# A minibinder against a DUF2577 domain-containing protein

The binder covers a surface made of β-strands and the loops beside them, where exposed hydrophobic side chains lie among polar and charged ones. That surface belongs to a DUF2577 domain-containing protein from Gammaproteobacteria, and the sequence here may represent just one of its domains. The binder is a helical protein of 92 residues that meets the target with helix 3, helix 4 and the loop between them.

Target sequence: MYEVPKIPVKIEITLTNDETIPGMLFVTQDVISPAGNPLIEDLFNNEEDNFVSFQSDAGAFRLINKEHILFLETNQTDEEIKSQTPHEPKSLIIHFANDHTLFGMMYPTQVEELRVSDLLNQKGDFLTLYRQGRKFVVNRRLIIYVNAN

Starting binder: NEALKIAKKFFKKIKAIFKEGDDDSREKAKKLAKKYIKILEEKGLDSKKDFRKFMKMFAEFFEDDDNFNNEDFYVLMSPIYSIMDDYLKKLQ

Modelled complex:
């Protein structure tokens, strides 16, 4: 039996039970961008499965319910997304339940997305933010409110 | 907590620089940010409560539109936020 190759992606995942767990997700080649970056947001937004496989650094294997991911974090600069859009990024502060917060930038890719509210109302349950060489894939359904300026 | 006190002083000084509105305000602010980044890298948060206090100040400063635009805020403040966020992670 031939198995489709899986690529490990180092992440840190923050869950609704307040745990933040370093580990790996495993993705197929079809979610890797031309620059070699894993498009976890596309995986999460396009697949119907509610559970994802996660291997913690501590060694425990977990099936994680996407509905209980606040956000995950990985090493990735904004260089690729910046090259794909002429629009300036918008910084924002995201607030979740349990006093979790996240500060970062989102990149509009269409003229219809030039306001922060347009970015927040885009299609897909998972949004992508960037900060300081990090990429965050954020569960929009768990956001309580956002500061914008 | 000492990091909170230092962060508050930094926010106050940055606000003063932009209130003057000189042509070199961005450069002055970047230089000040670089100095305070070094200071904050040697301090720490003692609890999640300290981080919540920081976030209250940070959000208030973010929403203050006295001479701050979205890009200037990000450039100046993202390293400071990242330092404090890293300290929160170490507390867990």
């Amino acid at each position: 039996m031939y198995e489709v190759p899986k690529i490990p992606v180092k992440i840190e995942i923050t869950l609704t039970n307040d745990e933040t767990i370093p580990g790996m997700l495993f993705v197929t080649q079809d979610v890797i961008s031309p620059a070699g970056n894993p498009l976890i947001e596309d995986l999460f937004n396009n697949e119907e499965d509610n559970f994802v496989s996660f291997q913690s650094d501590a060694g425990a294997f977990r099936l994680i319910n996407k509905e209980h991911i606040l956000f995950l974090e990985t090493n990735q600069t904004d260089e690729e997304i910046k090259s794909q859009t002429p629009h300036e990024p918008k910084s924002l502060i995201i607030h979740f339940a349990n006093d979790h917060t996240l500060f970062g930038m989102m990149y509009p890719t269409q003229v219809e997305e030039l306001r922060v509210s347009d970015l927040l109302n885009q299609k897909g349950d998972f949004l992508t933010l960037y900060r300081q060489g990090r990429k965050f894939v954020v569960n929009r359904r768990l956001i309580i409110y956002v500061n914008a300026n | 907590n000492e990091a909170l006190k230092i962060a508050k002083k930094f926010f106050k000084k940055i606000k003063a620089i932009f209130k003057e509105g000189d042509d070199d305000s961005r450069e002055k602010a970047k230089k000040l940010a670089k100095k305070y980044i070094k200071i904050l890298e040697e301090k720490g948060l003692d609890s999640k409560k300290d981080f919540r206090k920081f976030m209250k100040m940070f959000a208030e400063f973010f929403e203050d539109d006295d001479n701050f635009n979205n890009e200037d805020f990000y450039v100046l403040m993202s390293p400071i936020y990242s330092i404090m966020d890293d300290y929160l992670k170490k507390l867990q």

Nothing here is measured in a lab: the structures and the effect of each mutation are computer predictions. Each variant carries one mutation in the binder and is compared with the running best, which at first is the starting design.

## The hydrophobic strands and the rim beside them

The first variant, p.Phe62Pro in helix 3, ranks lower than the starting design. The binder's Phe62 lies against the target's Ser91, Leu92, Ile93 and the stretch from Asn147 to Asn149, with a backbone hydrogen bond to Asn149. Proline keeps no steady contact, and the binder's Glu63 and Asn70 also lose interactions nearby. The likely cost is twofold, since proline removes a broad hydrophobic face and lacks the backbone NH that a helix normally uses.

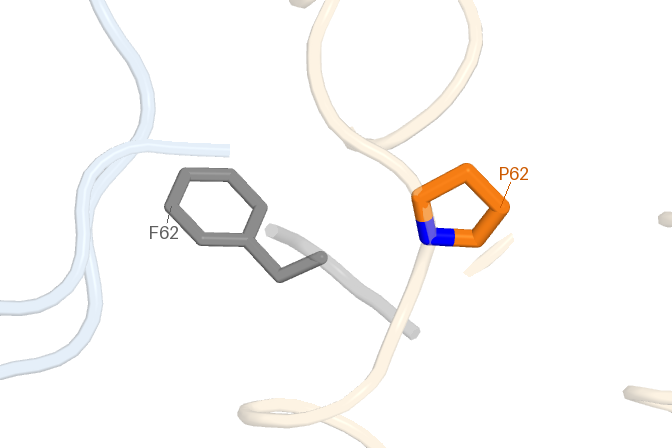
Close-up of p.Phe62Pro with the old binder laid onto the new pose and no target residue near enough to draw; in the close-ups, the old side chain is gray, the new one orange and target residues blue. These views use one predicted model apiece and draw its polar contacts as dashes; the description keeps to bonds found in a majority of the models.

In helix 4, p.Tyr81Phe ranks lower. The binder's Tyr81 touches the target's Leu102, Phe103 and Arg131 and hydrogen-bonds to the backbone of Thr101. Phenylalanine, which lacks the hydroxyl, holds on to Phe103 and Arg131 only. The binder's Met77 now reaches the target's Phe103, but its Tyr74 loses that contact, and hydrogen bonds to the target's Asn149 disappear. The hydroxyl may help fix the ring's position.

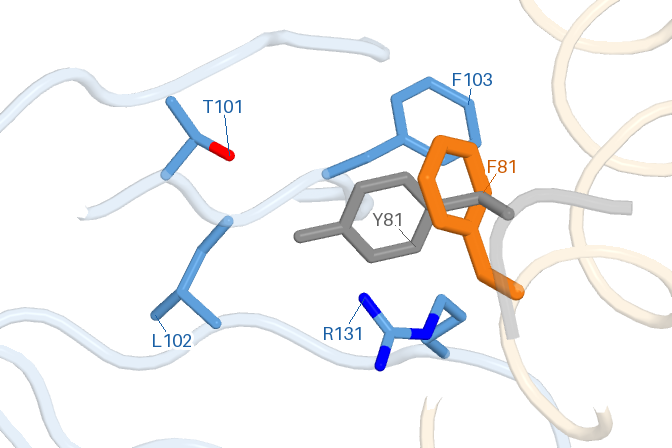
The p.Tyr81Phe mutation beside target residues Thr101, Leu102, Phe103 and Arg131.

One helical turn earlier, p.Ser78Ala ranks higher and becomes the running best. The binder's Ser78 touches the target's Arg131 and Gln132 and hydrogen-bonds to the latter, whereas alanine simply rests against Gln132. Lost contacts do not explain a gain. One possibility is that alanine, which favors helices more than serine does, steadies helix 4. Ala78 is carried forward.

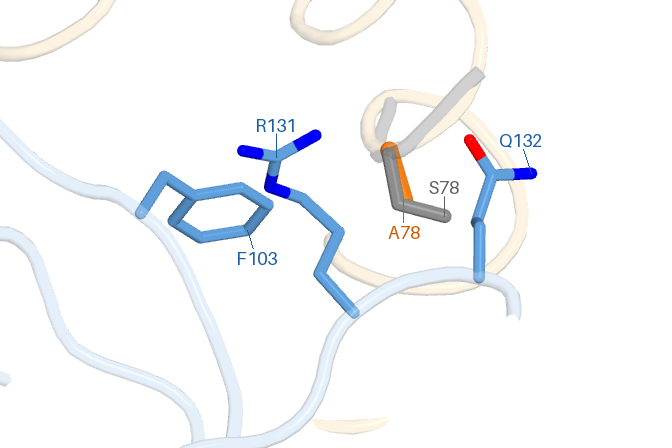
The p.Ser78Ala mutation with target residues Phe103, Arg131 and Gln132.

With p.Met55Pro, the design ranks far lower. The binder's Met55 sits within helix 3 and leans on the target's Thr101. The proline variant cannot be placed on the target with any confidence, so its contacts cannot be interpreted. A disrupted helix is a plausible cause, and the result says little about the value of methionine itself.

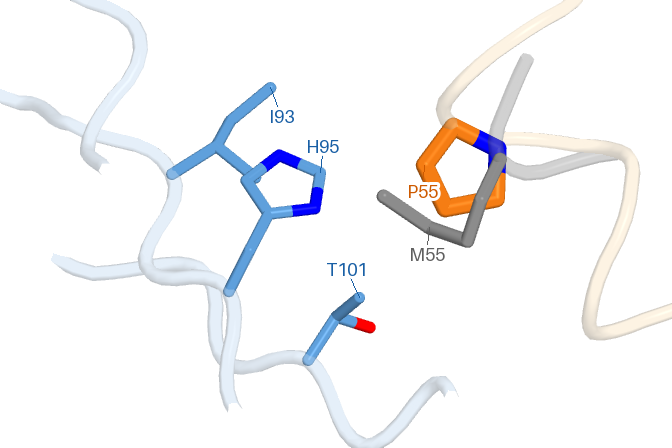
The p.Met55Pro variant laid onto the earlier design's pose, near target residues Ile93, His95 and Thr101.

## The aromatic side chains around the target's Phe103

The helix 4 mutation p.Tyr74Phe ranks lower than the running best. The binder's Tyr74 contacts the target's Ser91, Phe103 and Met105 and forms a hydrogen bond with the backbone of Gln132. Phenylalanine keeps Phe103 and Met105 and picks up Gly104 and Arg131, but gives up Ser91 and the hydrogen bond. The binder's Asn70 also loses its bond to the target's Asn149. The new packing apparently cannot replace a polar anchor to the target's main chain.

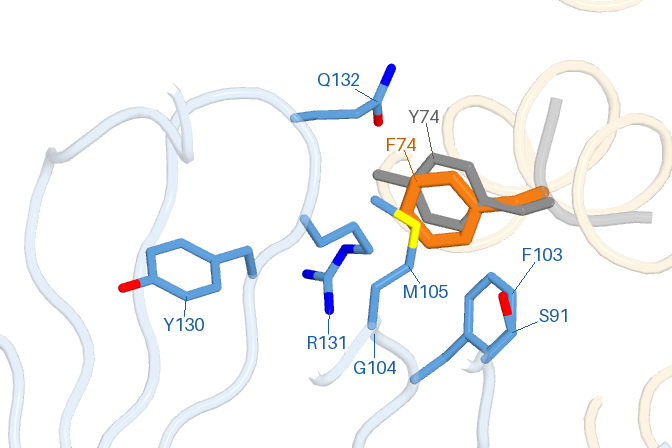
The p.Tyr74Phe mutation among target residues Ser91, Phe103, Gly104, Met105, Tyr130, Arg131 and Gln132.

Enlarging a ring with p.Tyr81Trp also gives a design that ranks lower. Tryptophan touches all the target residues that tyrosine does, namely Thr101, Leu102, Phe103 and Arg131, but makes no hydrogen bond to the Thr101 backbone. Its ring NH points differently from a tyrosine hydroxyl, which suggests that covering the same surface is not enough.

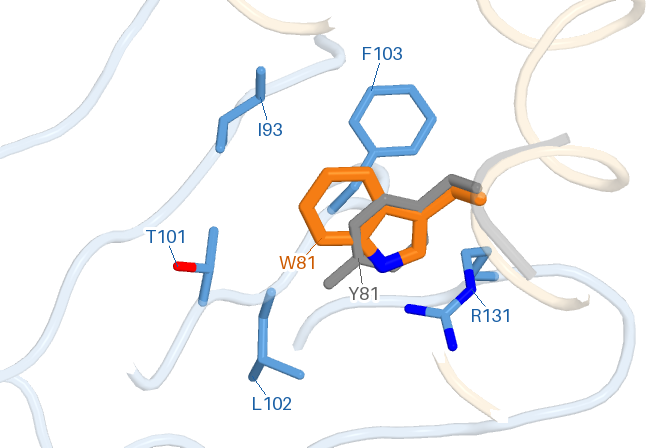
The p.Tyr81Trp mutation with target residues Ile93, Thr101, Leu102, Phe103 and Arg131.

Made again, now with Ala78 in the binder, p.Tyr81Phe ranks far lower. As before, the bond to the target's Thr101 and the contact with Leu102 vanish, while the binder's Met77 gains a contact with the target's Phe103. This time the binder's Ser82 also loses its hydrogen bond to the target's Arg131. The direction is the same in both backgrounds, though the contacts do not settle why the drop is larger here.

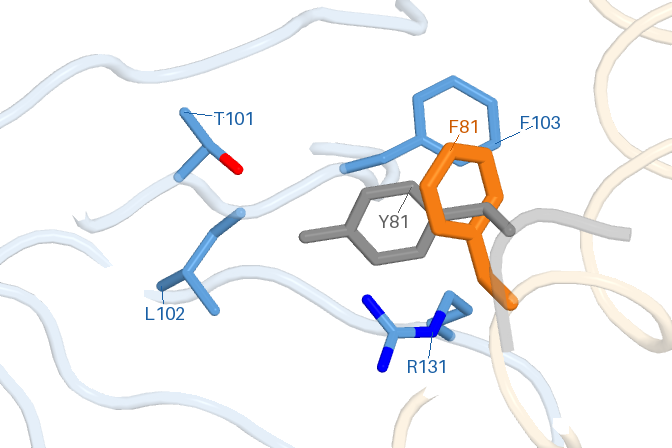
The p.Tyr81Phe mutation in the Ala78 background, with target residues Thr101, Leu102, Phe103 and Arg131.

Adding a hydroxyl in helix 3, p.Phe58Tyr ranks lower. Both rings lie against the target's Ile93 and Phe103, so the contacts offer no direct explanation. The new hydroxyl finds no hydrogen-bond partner on the target, and it may be costly to strip water from it beside such nonpolar side chains.

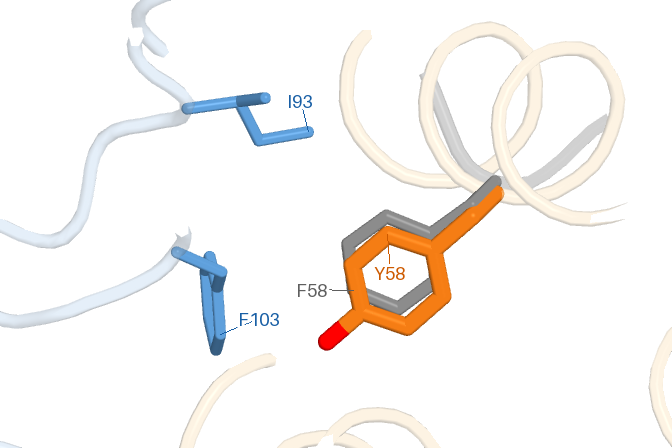
The p.Phe58Tyr mutation against target residues Ile93 and Phe103.

## Helix 3 and its neighbor, helix 4

For p.Arg52Lys in helix 3, the rank is about the same, and the running best keeps arginine. Either side chain touches the target's Asp99 and forms a salt bridge with it. In this pose, a positive charge on a long, flexible arm seems to be enough.

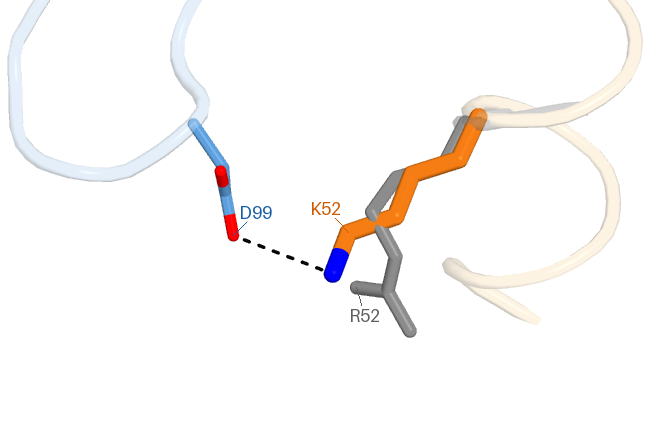
The p.Arg52Lys mutation next to the target's Asp99.

The variant with p.Phe62Met ranks lower. Methionine reaches the same target residues that Phe62 does in the running best: Ser91, Leu92, Ile93, Phe103 and Asn147 to Asn149. The backbone hydrogen bond to Asn149 is missing, however. Elsewhere the binder's Met55 gains the target's Ile93, and the binder's Asn70 swaps its bond to the target's Asn149 for one to the backbone of Pro89. Since proline also does poorly here, a flat, rigid ring probably fits this patch better than either replacement.

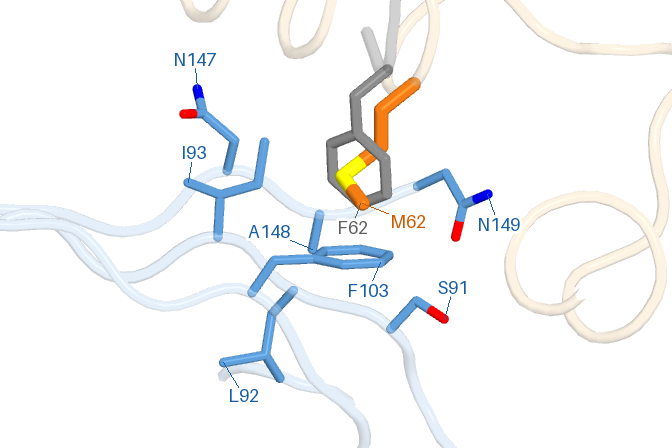
The p.Phe62Met mutation with target residues Ser91, Leu92, Ile93, Phe103, Asn147, Ala148 and Asn149.

Back in helix 4, p.Tyr81Met ranks lower. Methionine retains the target's Phe103 and Arg131 but loses Leu102 and the bond to Thr101. New contacts from the binder's Met77 to the target's Phe103, and from the binder's Lys89 to the target's Glu12, do not make up the difference. Phenylalanine, tryptophan and methionine all lack the Thr101 hydrogen bond, making it the simplest explanation for tyrosine's advantage in this pose.

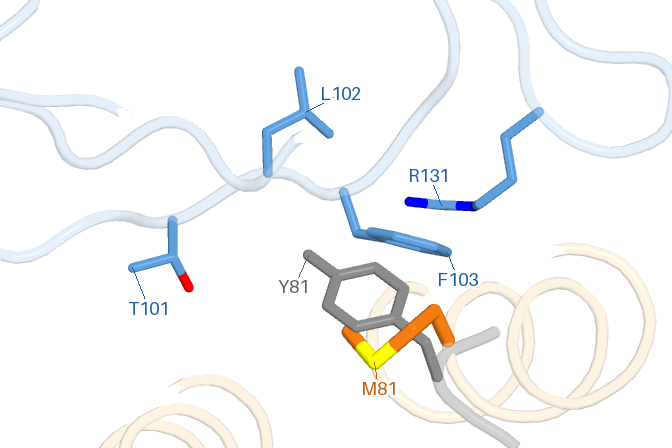
The p.Tyr81Met mutation near target residues Thr101, Leu102, Phe103 and Arg131.

A lower rank follows p.Phe51His in helix 3. The binder's Phe51 only grazes the target's Thr101, and histidine has no lasting target contact. The larger changes are indirect. The binder's Arg52 moves its salt bridge from the target's Asp99 to Asp18 and meets His100, while the binder's Lys56 pairs with Asp99. The binder's Phe58 comes away from the target's Ile93 and Phe103. Phe51 may support the binder's own packing, which a more polar ring could disturb.

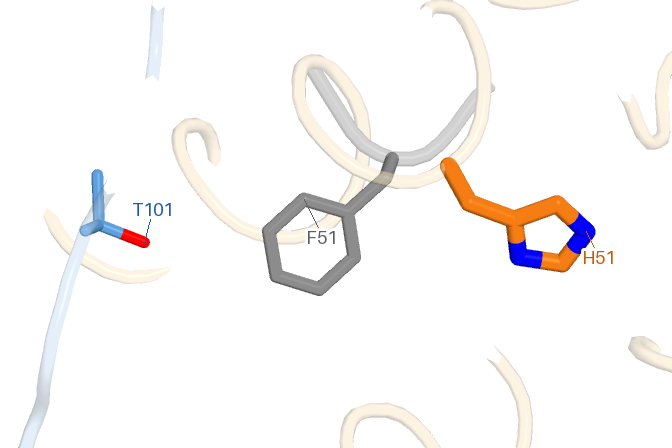
The p.Phe51His mutation beside the target's Thr101.

## The connecting loop and the edges of the interface

In the loop between helices 3 and 4, p.Asn70Ser ranks far higher and becomes the running best, so Ser70 joins Ala78. The binder's Asn70 hydrogen-bonds to the target's Ser91, through both side chain and backbone, and to Asn149. Serine has no steady target contact, and the whole pose shifts. The binder's Lys48 now bonds to the backbone of the target's Asp18. The binder's Arg52 exchanges its salt bridge with the target's Asp99 for one with Asp18, and bonds to the backbone of Asn98. The binder's Phe58 leaves the target's Ile93 and Phe103.

Asparagine may have been tethering the binder in a less favorable position. The new Asp18 salt bridge is unlikely to be the whole explanation, because it also appears with p.Phe51His, which ranks lower.

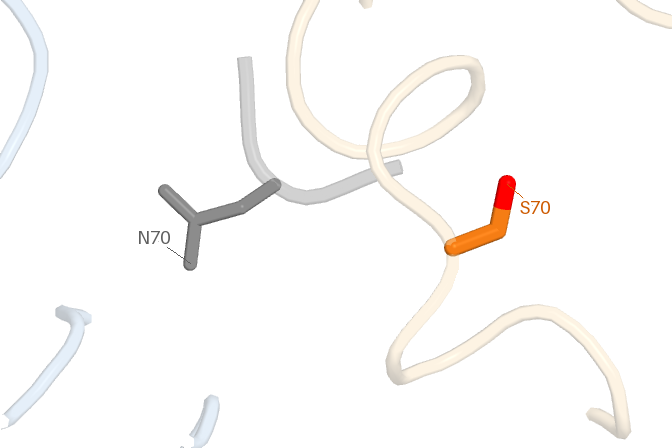
The p.Asn70Ser mutation, with the old binder laid onto the new pose and no target residue close enough to draw.

Against this new running best, p.Glu63Leu in helix 3 ranks lower. The binder's Glu63 hydrogen-bonds to the target's His95 and Asn147, whereas leucine can only touch Asn147. The binder's Lys56 loses its bonds to the target's His95 and Tyr145 and its contact with Thr101, and forms a salt bridge with Asp99. The binder's Ser82 gains a bond to the target's Arg131. The carboxylate appears to support a polar network that a hydrocarbon side chain cannot.

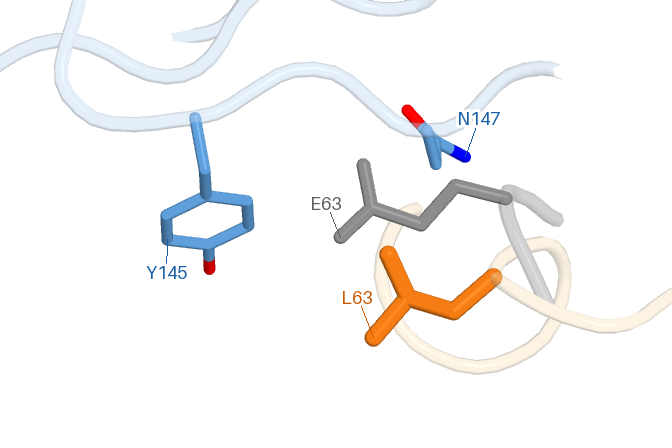
The p.Glu63Leu mutation with target residues Tyr145 and Asn147.

Near the end of helix 4, p.Leu88Ile ranks far lower. The binder's Leu88 just brushes the target's His100, and isoleucine makes no consistent contact, a change too small to explain the drop. Further away, the binder's Lys48, Arg52 and Lys56 lose their respective interactions with the target's Asp18, Asn98 and Thr101. The binder's Met77 and Ser82 gain contacts with the target's Phe103 and Arg131. Isoleucine branches next to the backbone and suits helices less well, so it may alter how the two helices sit together.

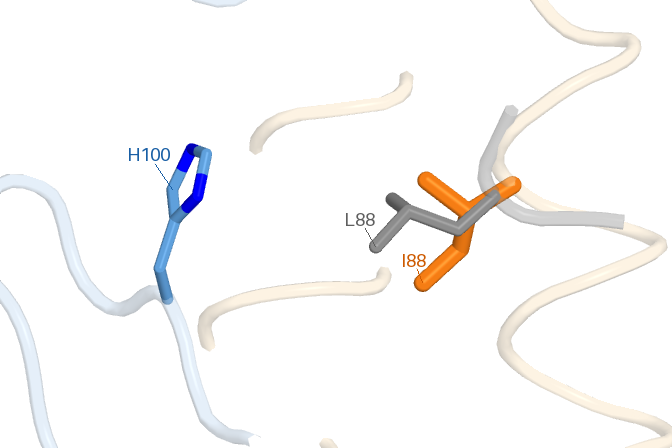
The p.Leu88Ile mutation near the target's His100.

## What the target wants from a binder

The best design overall carries p.Asn70Ser and p.Ser78Ala. It ranks far higher than the start, and its interface is predicted with confidence.

Final binder: NEALKIAKKFFKKIKAIFKEGDDDSREKAKKLAKKYIKILEEKGLDSKKDFRKFMKMFAEFFEDDDNFNSEDFYVLMAPIYSIMDDYLKKLQ

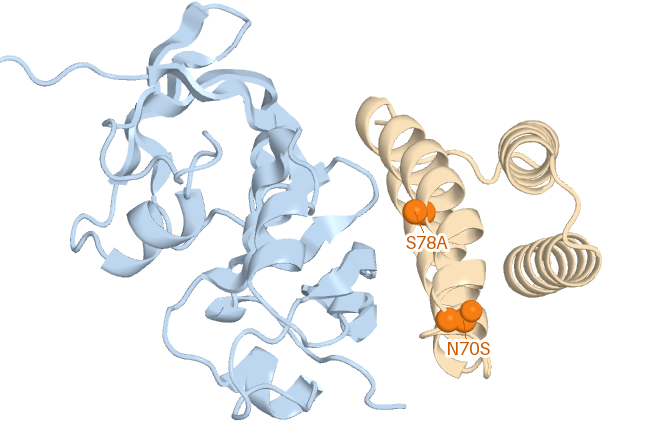
The whole final complex, with the target pale blue, the binder pale orange and the side chains that differ from the start as orange spheres.

The predictions favor aromatic cover over the target's Ile93, Phe103 and Met105, supplied in the final pose by the binder's Phe62, Phe68, Tyr74 and Tyr81. Tyrosine is preferred at 74, where it bonds to the target's Gln132 backbone. It is also preferred at 81, although its bond to the target's Thr101 is absent from the final pose. Both tyrosines, like the phenylalanines at 51, 58 and 62, were tested only before the shift.

Around this center, the models favor matched polar groups. The binder's Lys48 and Arg52 meet the target's Asp18, and its Lys56 and Glu63 engage the target's His95, Tyr145 and Asn147. The binder's Asp85 pairs with the target's Arg131, and its Lys89 with the target's Glu12 and Glu73, though Lys48, Lys56, Asp85 and Lys89 are never varied. Small side chains are favored at binder positions 70 and 78, even at the price of hydrogen bonds.

The predictions argue against proline in helix 3, a hydroxyl at 58 and a hydrophobic replacement for Glu63. They also favor keeping the binder's Phe51 and Leu88, which hardly meet the target but may help hold the helices in place.